# Mutating an antibody Fv against a bacterial cupin

The target is a bacterial Cupin 2 conserved barrel domain-containing protein. The site spans several β-strands, nearby loops and the C-terminal tail. Every structure and binding outcome here comes from computation, not experiment.

Target: MLETAFNLTQSEVKLVENVLNRDHIQINHMILNQGEALPEHYANSNVYMVVLKGNLNLTLEEETARDYTAGHLVEIPFNLKMNVRNISQPTLELMVIKAPHPDKYPGEQGKSV

Starting Fv: VH: QVQLVQSGAEVKKPGSSVKVSCKASGGSINKLIISWVRQAPGQGLEWMGWIIPKFGLTNYAQKFQGRVIITADESSNTAYMELNSLKSEDTAVYYCAKDINQVKDYPSPPEITGFDIWGQGTMVTVSS VL: DIVLTQTPLSLPVSLGDQASISCRSSQSLVDYEANYMLHWYLQKPGQSPKLLIYKASNRASGVPDRFSGSGSGTDFTLKISRVEAEDLGVYFCSQTYDYERITFGAGTKLELK

This is the structural model for those sequences.
């Protein structure tokens, strides 16, 4: 086969999984149940969030939180503070794309000792 | 290999303060993320806070907020932990430790994973 | 704060035994990069703690392969395939999922019976 297919895990509980890891792109899949969130963090690359199901409640820096429903793609530049939450729906499902892979973001950023 | 060497044991009275030093060698403290962890006699480990010396960024455990001050001095390659208003319950061995991850080029929340290099510990005894 | 519950608190063994230590978290430790932010330390009497395992399953530099970590979400295990005398001491789990409120388990003492 010329293509490679990847299965997304189905889960009744919180899930964060790496689907694809390449130098130029990382793709994660996430499931958050109602009331769940990711820890507060800064975007470690250019981030693209695709809402597959539910409603993404997103706070960037000190701005007012915004909601995005299924079908939205949200672009988040490198190094913005992020709070990702599922406030209102039984399930939030996201594809989270980072380009390039965070470990390959230009400069000396992100390297571990 | 980075090494962390701490100041010597101290005996303090209740209500006083202590300042423990943690000198780095084999690398610049500005490449490190430094945490302070204490251990009361016969007890477990308790995280107190971290510092990213390169950016002067600190974060303190809620229990110690208002009593702990963590600082660093690039010129002496040394981190410090000061604990104020000492009580007998503060009697413990105080450790500094560096995170396995290197500090990032830009100010951001650190990626903190695990403490791979520890100082030898400093016994602080608080008694009247 | 995230509470880490270790079991057992004391584990008597004979040299050569397999040992297994559990750490249960009060909430999921999966972060936004699909890492399980649960780490294991060994503290021998009179010594500073030593990092054994980070991110649930990665051995730190210089740690023998008889040590292995596993688990996901809230349930984590440290295994020693064949206990040696140098392995005796107190094992702590720690979480950095909440890097603003880092916590440790109470410890598990591995001792000769």
């Amino acid at each position: 086969m010329l293509e490679t297919a990847f299965n997304l895990t189905q889960s009744e509980v919180k899930l964060v999984e790496n689907v694809l890891n390449r130098d130029h792109i990382q793709i994660n899949h996430m499931i958050l149940n109602q009331g769940e969130a990711l820890p507060e963090h800064y975007a470690n690359s250019n981030v693209y969030m695709v809402v597959l199901k539910g409603n993404l409640n997103l706070t960037l820096e000190e701005e007012t939180a915004r909601d995005y429903t299924a079908g939205h793609l949200v672009e988040i530049p490198f190094n913005l503070k992020m709070n990702v939450r599922n406030i209102s729906q039984p399930t939030l499902e996201l594809m989270v794309i980072k380009a390039p892979h965070p470990d390959k973001y230009p400069g000396e950023q992100g390297k571990s000792v | 290999q980075v090494q962390l060497v701490q100041s010597g044991a101290e005996v303090k009275k209740p209500g006083s303060s202590v300042k423990v030093s943690c000198k780095a060698s084999g690398g610049s403290i500005n490449k490190l993320i430094i945490s302070w962890v204490r251990q009361a006699p016969g007890q477990g480990l308790e995280w107190m806070g971290w510092i990213i010396p390169k950016f002067g960024l600190t974060n303190y455990a809620q229990k110690f907020q208002g009593r702990v001050i963590i600082t660093a001095d690039e010129s002496s390659n040394t981190a410090y932990m000061e604990l104020n208003s000492l009580k007998s319950e503060d009697t413990a061995v105080y450790y500094c430790a560096k995170d396995i991850n290197q500090v990032k080029d830009y100010p951001s929340p650190p990626e903190i994973t695990g403490f791979d290099i520890w100082g030898q510990g400093t016994m602080v005894t608080v008694s009247s | 704060d995230i509470v880490l519950t270790q079991t057992p608190l004391s584990l008597p063994v004979s040299l050569g035994d397999q040992a297994s230590i559990s750490c249960r978290s009060s909430q999921s430790l999966v972060d936004y990069e699909a890492n399980y932010m649960l780490h294991w330390y060994l503290q021998k009497p009179g010594q500073s703690p030593k990092l054994l395992i980070y991110k649930a399953s990665n051995r730190a530099s210089g740690v023998p392969d008889r040590f292995s970590g596993s688990g996901s979400g809230t349930d984590f295990t440290l295994k020693i395939s064949r206990v040696e005398a140098e392995d005796l001491g107190v094992y702590f789990c720690s979480q950095t999922y909440d890097y603003e409120r880092i916590t440790f388990g109470a410890g598990t003492k591995l001792e000769l019976k």

Numbering is sequential along each chain rather than following an antibody scheme. Antibody residues are marked heavy or light, and all others are the target's. Each round builds on the current lead, initially the starting Fv, and is compared with it.

## Round 1: light S28→W/Y32→N

In CDR-L1, light S28 grazes K14 and light Y32 rests against H41. Predicted binding is greatly reduced, and the Fv cannot be placed reliably. Either the lost ring or the bulky tryptophan could be responsible.

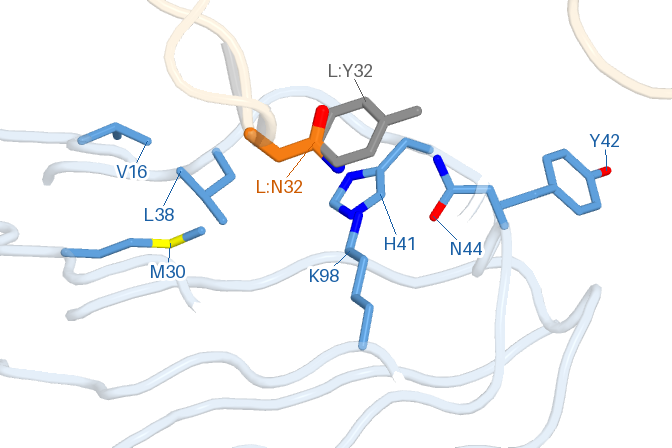
Light Y32→N near H41 and Y42, with the old side chain gray, the new one orange and target residues blue. Throughout, dashed lines are the polar contacts of just the one model drawn; some don't hold up in repeat predictions, and the text doesn't count them.

## Round 2: light D31→G

Light D31, in CDR-L1, only brushes V16. Computed binding goes down sharply, leaving no dependable pose. Such a faint contact hardly explains this, so glycine may be loosening the loop.

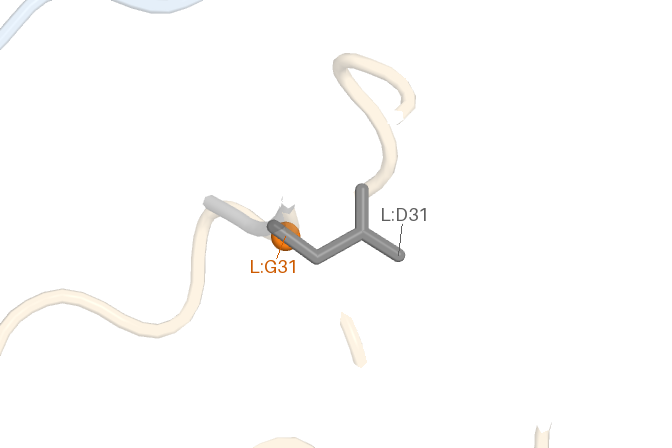
Light D31→G, with no target residue close enough to draw.

## Round 3: heavy N101→L/light Y32→L

Heavy N101 in CDR-H3 hydrogen-bonds to S112, while light Y32 contacts H41. This variant is expected to be a much weaker binder, and its placement is uncertain. Leucine offers neither a polar group nor a ring, and either loss could matter.

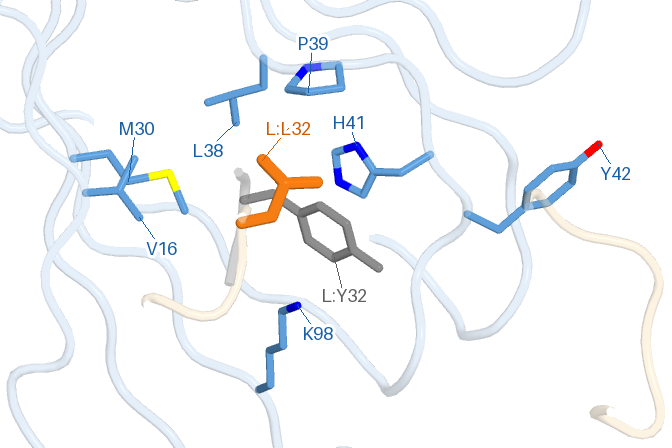
Light Y32→L near L38 and H41.

## Round 4: heavy I100→L

Heavy I100 in CDR-H3 leans on the terminal V113. Predicted binding is essentially unchanged, so the lead stays. Leucine loses that contact and heavy S108 leaves Y42, suggesting that neither contact is essential here.

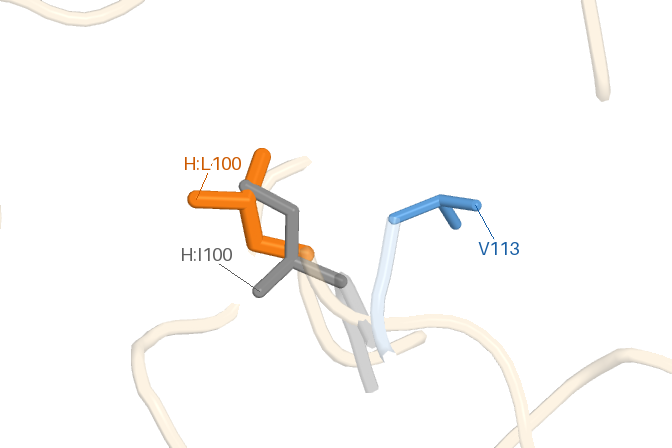
Heavy I100→L beside V113.

## Round 5: light V30→I/E33→D

In CDR-L1, light V30 touches K14 and V16, while light E33 hydrogen-bonds to Q26 and N44 and salt-bridges K98. Computed binding holds about level, and neither mutation is kept. Isoleucine retains V16, and the shorter acid retains N44 and K98. A new hydrogen bond from the light Y32 backbone to N28 may offset the losses.

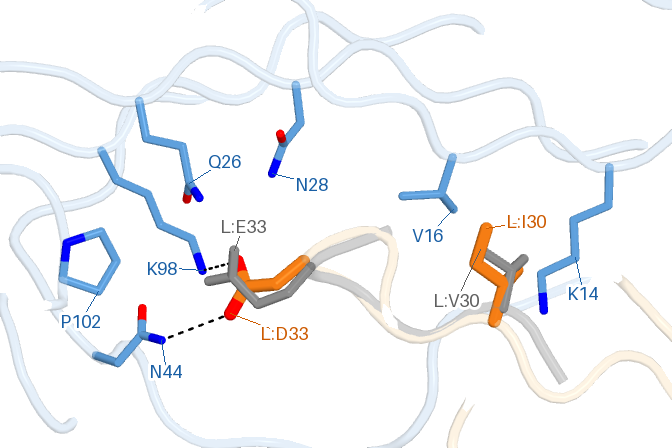
Light V30→I/E33→D near V16, N44 and K98.

## Round 6: heavy P107→L/light Y36→D

Neither heavy P107 (CDR-H3) nor light Y36 (CDR-L1) steadily touches the target. Predicted binding falls steeply, with no trustworthy pose. Contacts do not explain this, though either residue might support loop shape.

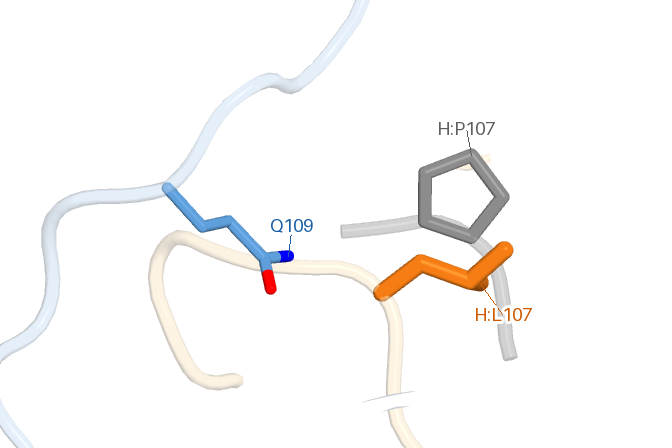
Heavy P107→L near Q109.

## Round 7: heavy D105→S/S108→T

In CDR-H3, heavy D105 presses against the similarly charged E108, and heavy S108 contacts Y42. Predicted binding is about the same, and the lead stands. The new serine hydrogen-bonds to the G107 backbone, and heavy K104 and heavy E111 bond to S112. Threonine gives up Y42 and merely skims N79, perhaps cancelling those gains.

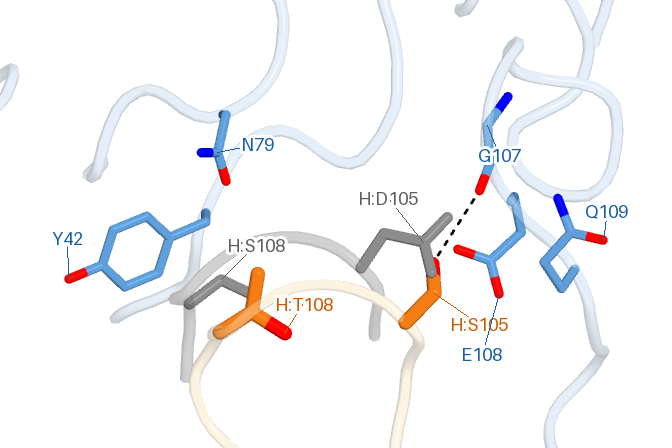
Heavy D105→S/S108→T near Y42, N79, G107 and E108.

## Round 8: heavy I100→Y/light Y32→R

Heavy I100 sits against V113, and light Y32 against H41. A far weaker binder is expected, with no reliable placement. Tyrosine may crowd the tail, or arginine may be a poor substitute for the ring.

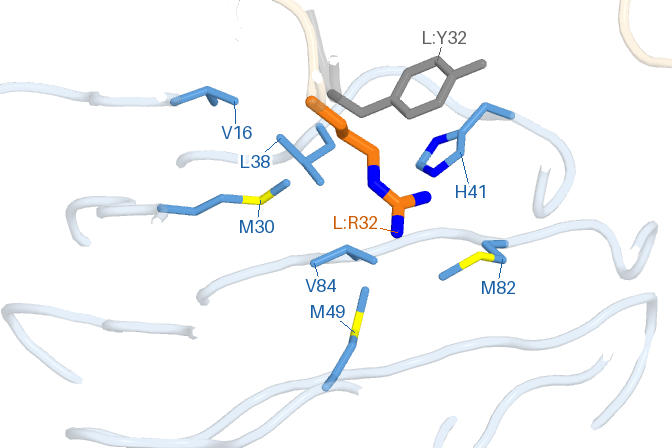
Light Y32→R laid onto the earlier design's pose, near M30, L38 and H41.

## Round 9: heavy S108→Y/light E33→N

Heavy S108 touches Y42, while light E33 engages Q26, N44 and K98. Computed binding drops heavily, and the pose becomes uncertain. Neutral asparagine cannot form the salt bridge, although tyrosine's bulk could also be at fault.

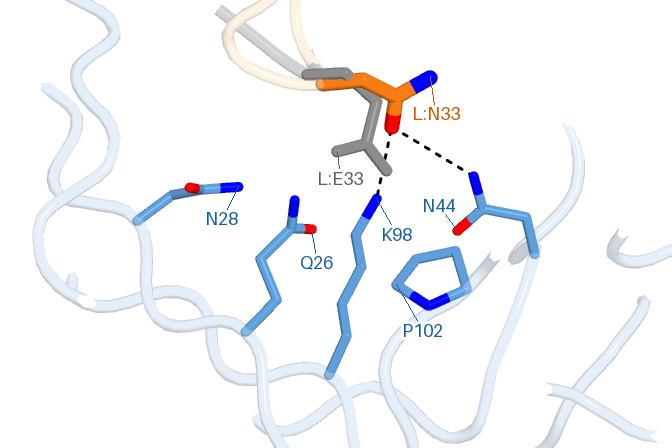
Light E33→N near Q26, N44 and K98.

## Round 10: heavy D105→G

Heavy D105 holds its negative charge against E108. Predicted binding is improved, making this the current lead. Glycine just brushes Q109, and light K55 gains contact with V113. Relief of repulsion probably helps, but serine also removed the charge in round 7 without a net gain. Glycine's backbone freedom may matter, or the accompanying threonine may have masked a benefit.

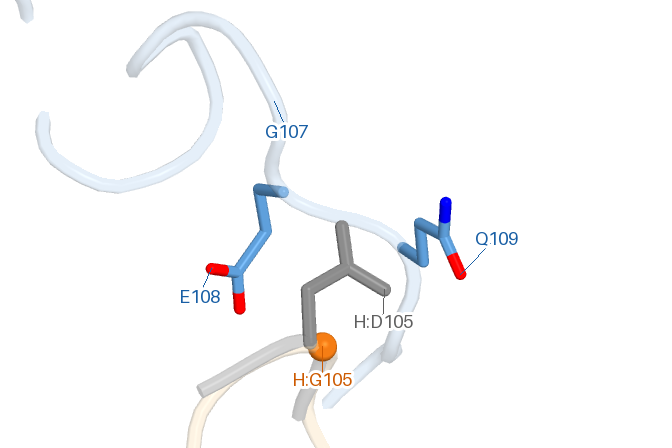
Heavy D105→G beside G107, E108 and Q109.

## Round 11: heavy K54→R/light V30→L

Heavy K54 in CDR-H2 has no steady target partner, and light V30 touches K14 and V16. Computed binding goes up, and both mutations join the lead. Arginine salt-bridges E108, while leucine lies across K14, L15 and V16 and hydrogen-bonds to K14 through its backbone. Light Y32 gains L38 as light A34 loses E17. Either charge pairing or broader packing could explain the gain.

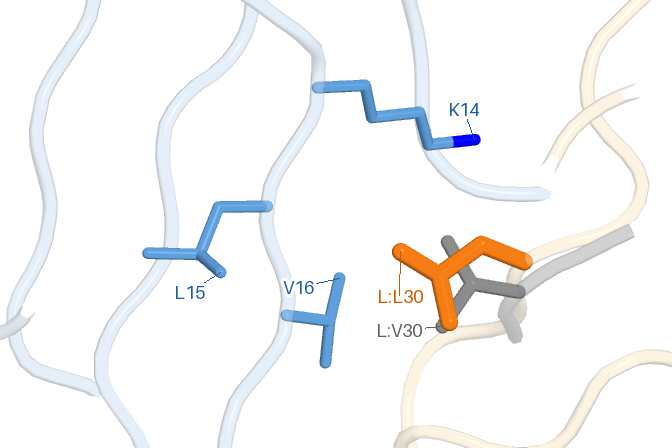
Light V30→L along K14, L15 and V16.

## Round 12: heavy K104→R/Y106→P

In CDR-H3, heavy K104 now hydrogen-bonds to S112, and heavy Y106 lies against F78. Predicted binding is reduced. Proline still meets F78, but arginine trades the S112 bond for contact with K111. Heavy N101 leaves S112 and, like light K55, loses its bond to the V113 backbone. A looser hold on the tail is the likely cost.

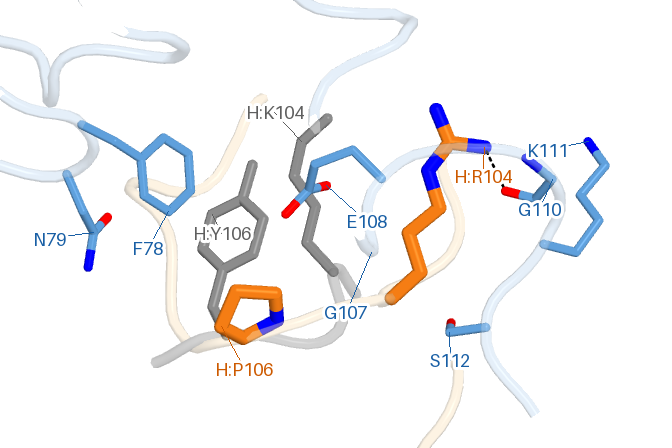
Heavy K104→R/Y106→P near F78, K111 and S112.

## Round 13: heavy P110→D/light E100→K

Heavy P110 in CDR-H3 makes no lasting contact, and light E100 in CDR-L3 sits near another acid, E40. The variant is expected to be a stronger binder and becomes the current lead. Aspartate contacts H41, and lysine salt-bridges E40 despite the nearby positive K81. Light Y99 also touches and hydrogen-bonds to E40, while light Y32 loses L38. Turning repulsion into attraction is a plausible reason, though neither mutation is tested alone.

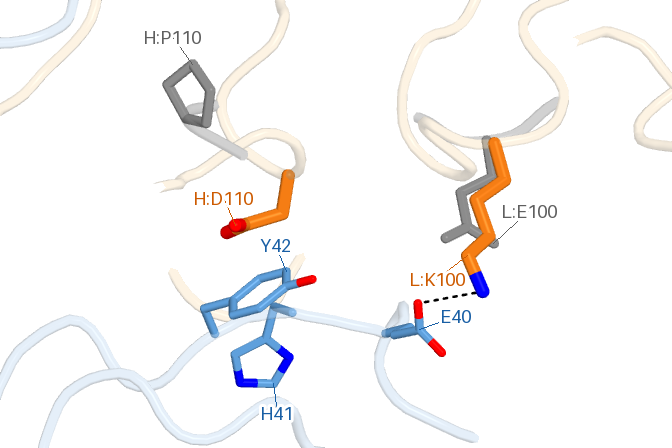
Heavy P110→D/light E100→K near E40, H41 and Y42.

## Round 14: heavy R54→L/D110→H

Heavy R54 pairs with E108, and heavy D110 touches H41. Computed binding goes down. Histidine contacts H41 and Y42 and bonds to the Y42 backbone, but leucine finds no partner. The lost salt bridge, plus lost tail contacts at heavy I100 and heavy N101, probably outweighs those additions.

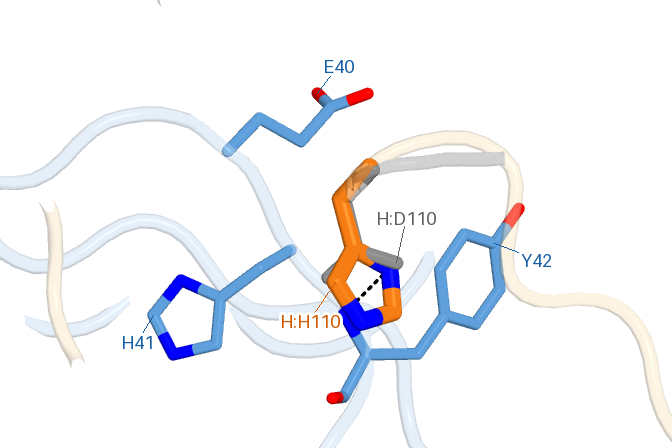
Heavy D110→H beside E40, H41 and Y42.

## Round 15: heavy D110→G/light E33→D

Heavy D110 contacts H41, while light E33 reaches Q26, N44 and K98. Predicted binding is sharply reduced. Glycine loses H41, the shorter acid loses Q26, and heavy I100 and heavy N101 release the tail. Light E33→D was tolerated in round 5, so a glycine-loosened CDR-H3 is the likelier cause, although the backgrounds differ.

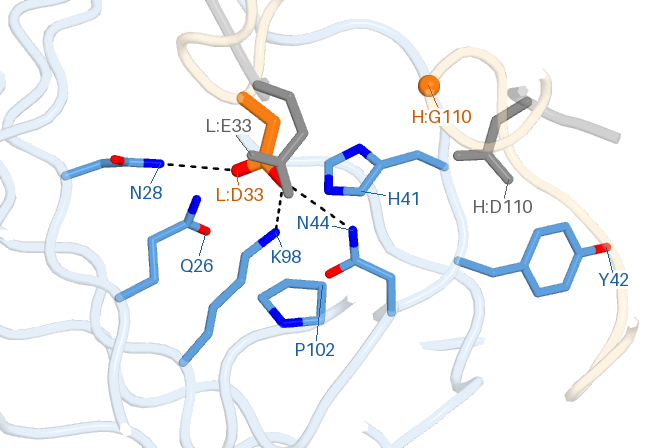
Heavy D110→G/light E33→D near Q26, H41, N44 and K98.

## Round 16: light S28→P/D31→S

Light S28 skims K14, and light D31 now rests on P39. Computed binding plunges, and no convincing pose emerges. As in round 2, replacing the aspartate may unsettle CDR-L1, though proline could also distort it.

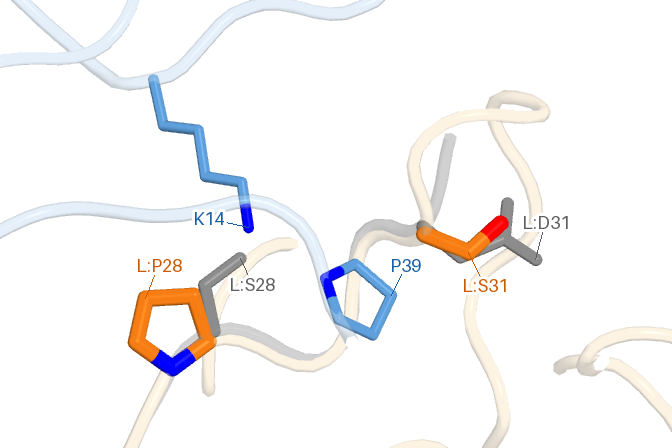
Light S28→P/D31→S laid onto the earlier design's pose, near K14 and P39.

## Round 17: heavy N101→S/P107→S

Heavy N101 touches S112 and hydrogen-bonds to the V113 backbone, while the heavy P107 backbone bonds to N79. This is expected to be a much weaker binder. Heavy S101 loses steady contact, heavy S107 only grazes N79, and heavy residues I100, K104 and E111 lose tail contacts. Such widespread losses suggest that CDR-H3 shifts.

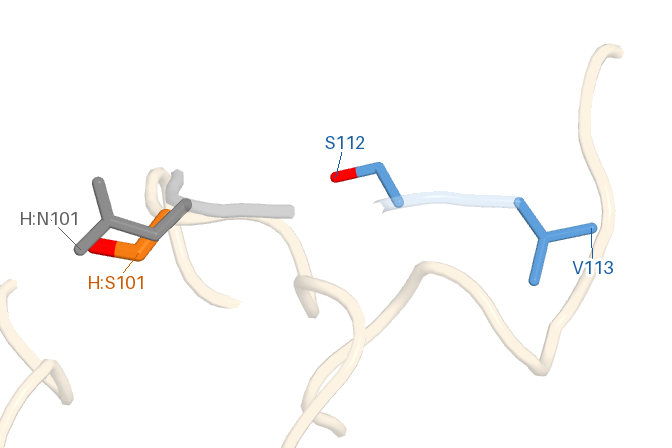
Heavy N101→S near S112 and V113.

## What this target wants

The best design is the round 13 lead, carrying heavy K54→R/D105→G/P110→D and light V30→L/E100→K. Its predicted binding is greatly improved over the start, and its interface is modelled with confidence.

Final Fv: VH: QVQLVQSGAEVKKPGSSVKVSCKASGGSINKLIISWVRQAPGQGLEWMGWIIPRFGLTNYAQKFQGRVIITADESSNTAYMELNSLKSEDTAVYYCAKDINQVKGYPSPDEITGFDIWGQGTMVTVSS VL: DIVLTQTPLSLPVSLGDQASISCRSSQSLLDYEANYMLHWYLQKPGQSPKLLIYKASNRASGVPDRFSGSGSGTDFTLKISRVEAEDLGVYFCSQTYDYKRITFGAGTKLELK

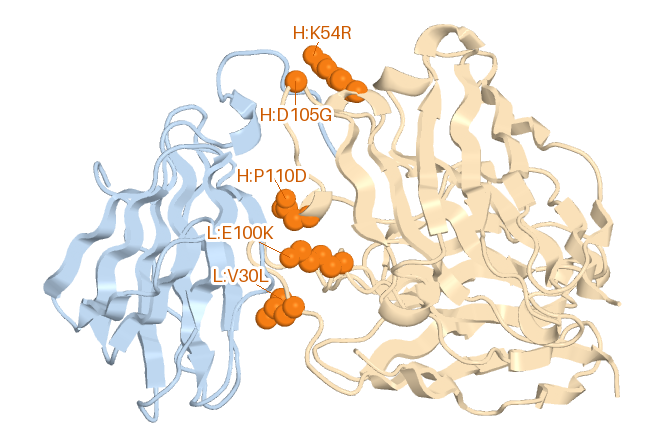
The final complex, with the target pale blue, the Fv pale orange and side chains that differ from the start as orange spheres.

The predictions favor complementary charges: arginine at heavy 54 for E108, lysine at light 100 for E40, and an acid at light 33 for K98, where glutamate also reaches Q26. They prefer glycine to aspartate at heavy 105, whose backbone hydrogen-bonds to that of E108 in the final model. This is the only gain traced to a single mutation.

For packing, they favor leucine at light 30 along K14 to V16, with light Y32 and heavy D110 against H41. Tyrosines at light 97, light 99 and heavy 106 cover P39, E40 and F78 respectively. The tail calls for hydrogen-bonding side chains, supplied by heavy residues N101, K104 and E111 and by light K55.

The predictions argue against placing acids beside E40 or E108, loosening the hold on S112 and V113, or replacing light D31. Every variant altering light Y32 or heavy P107 also has much lower computed binding, though always alongside a second mutation, so both are safest left in place.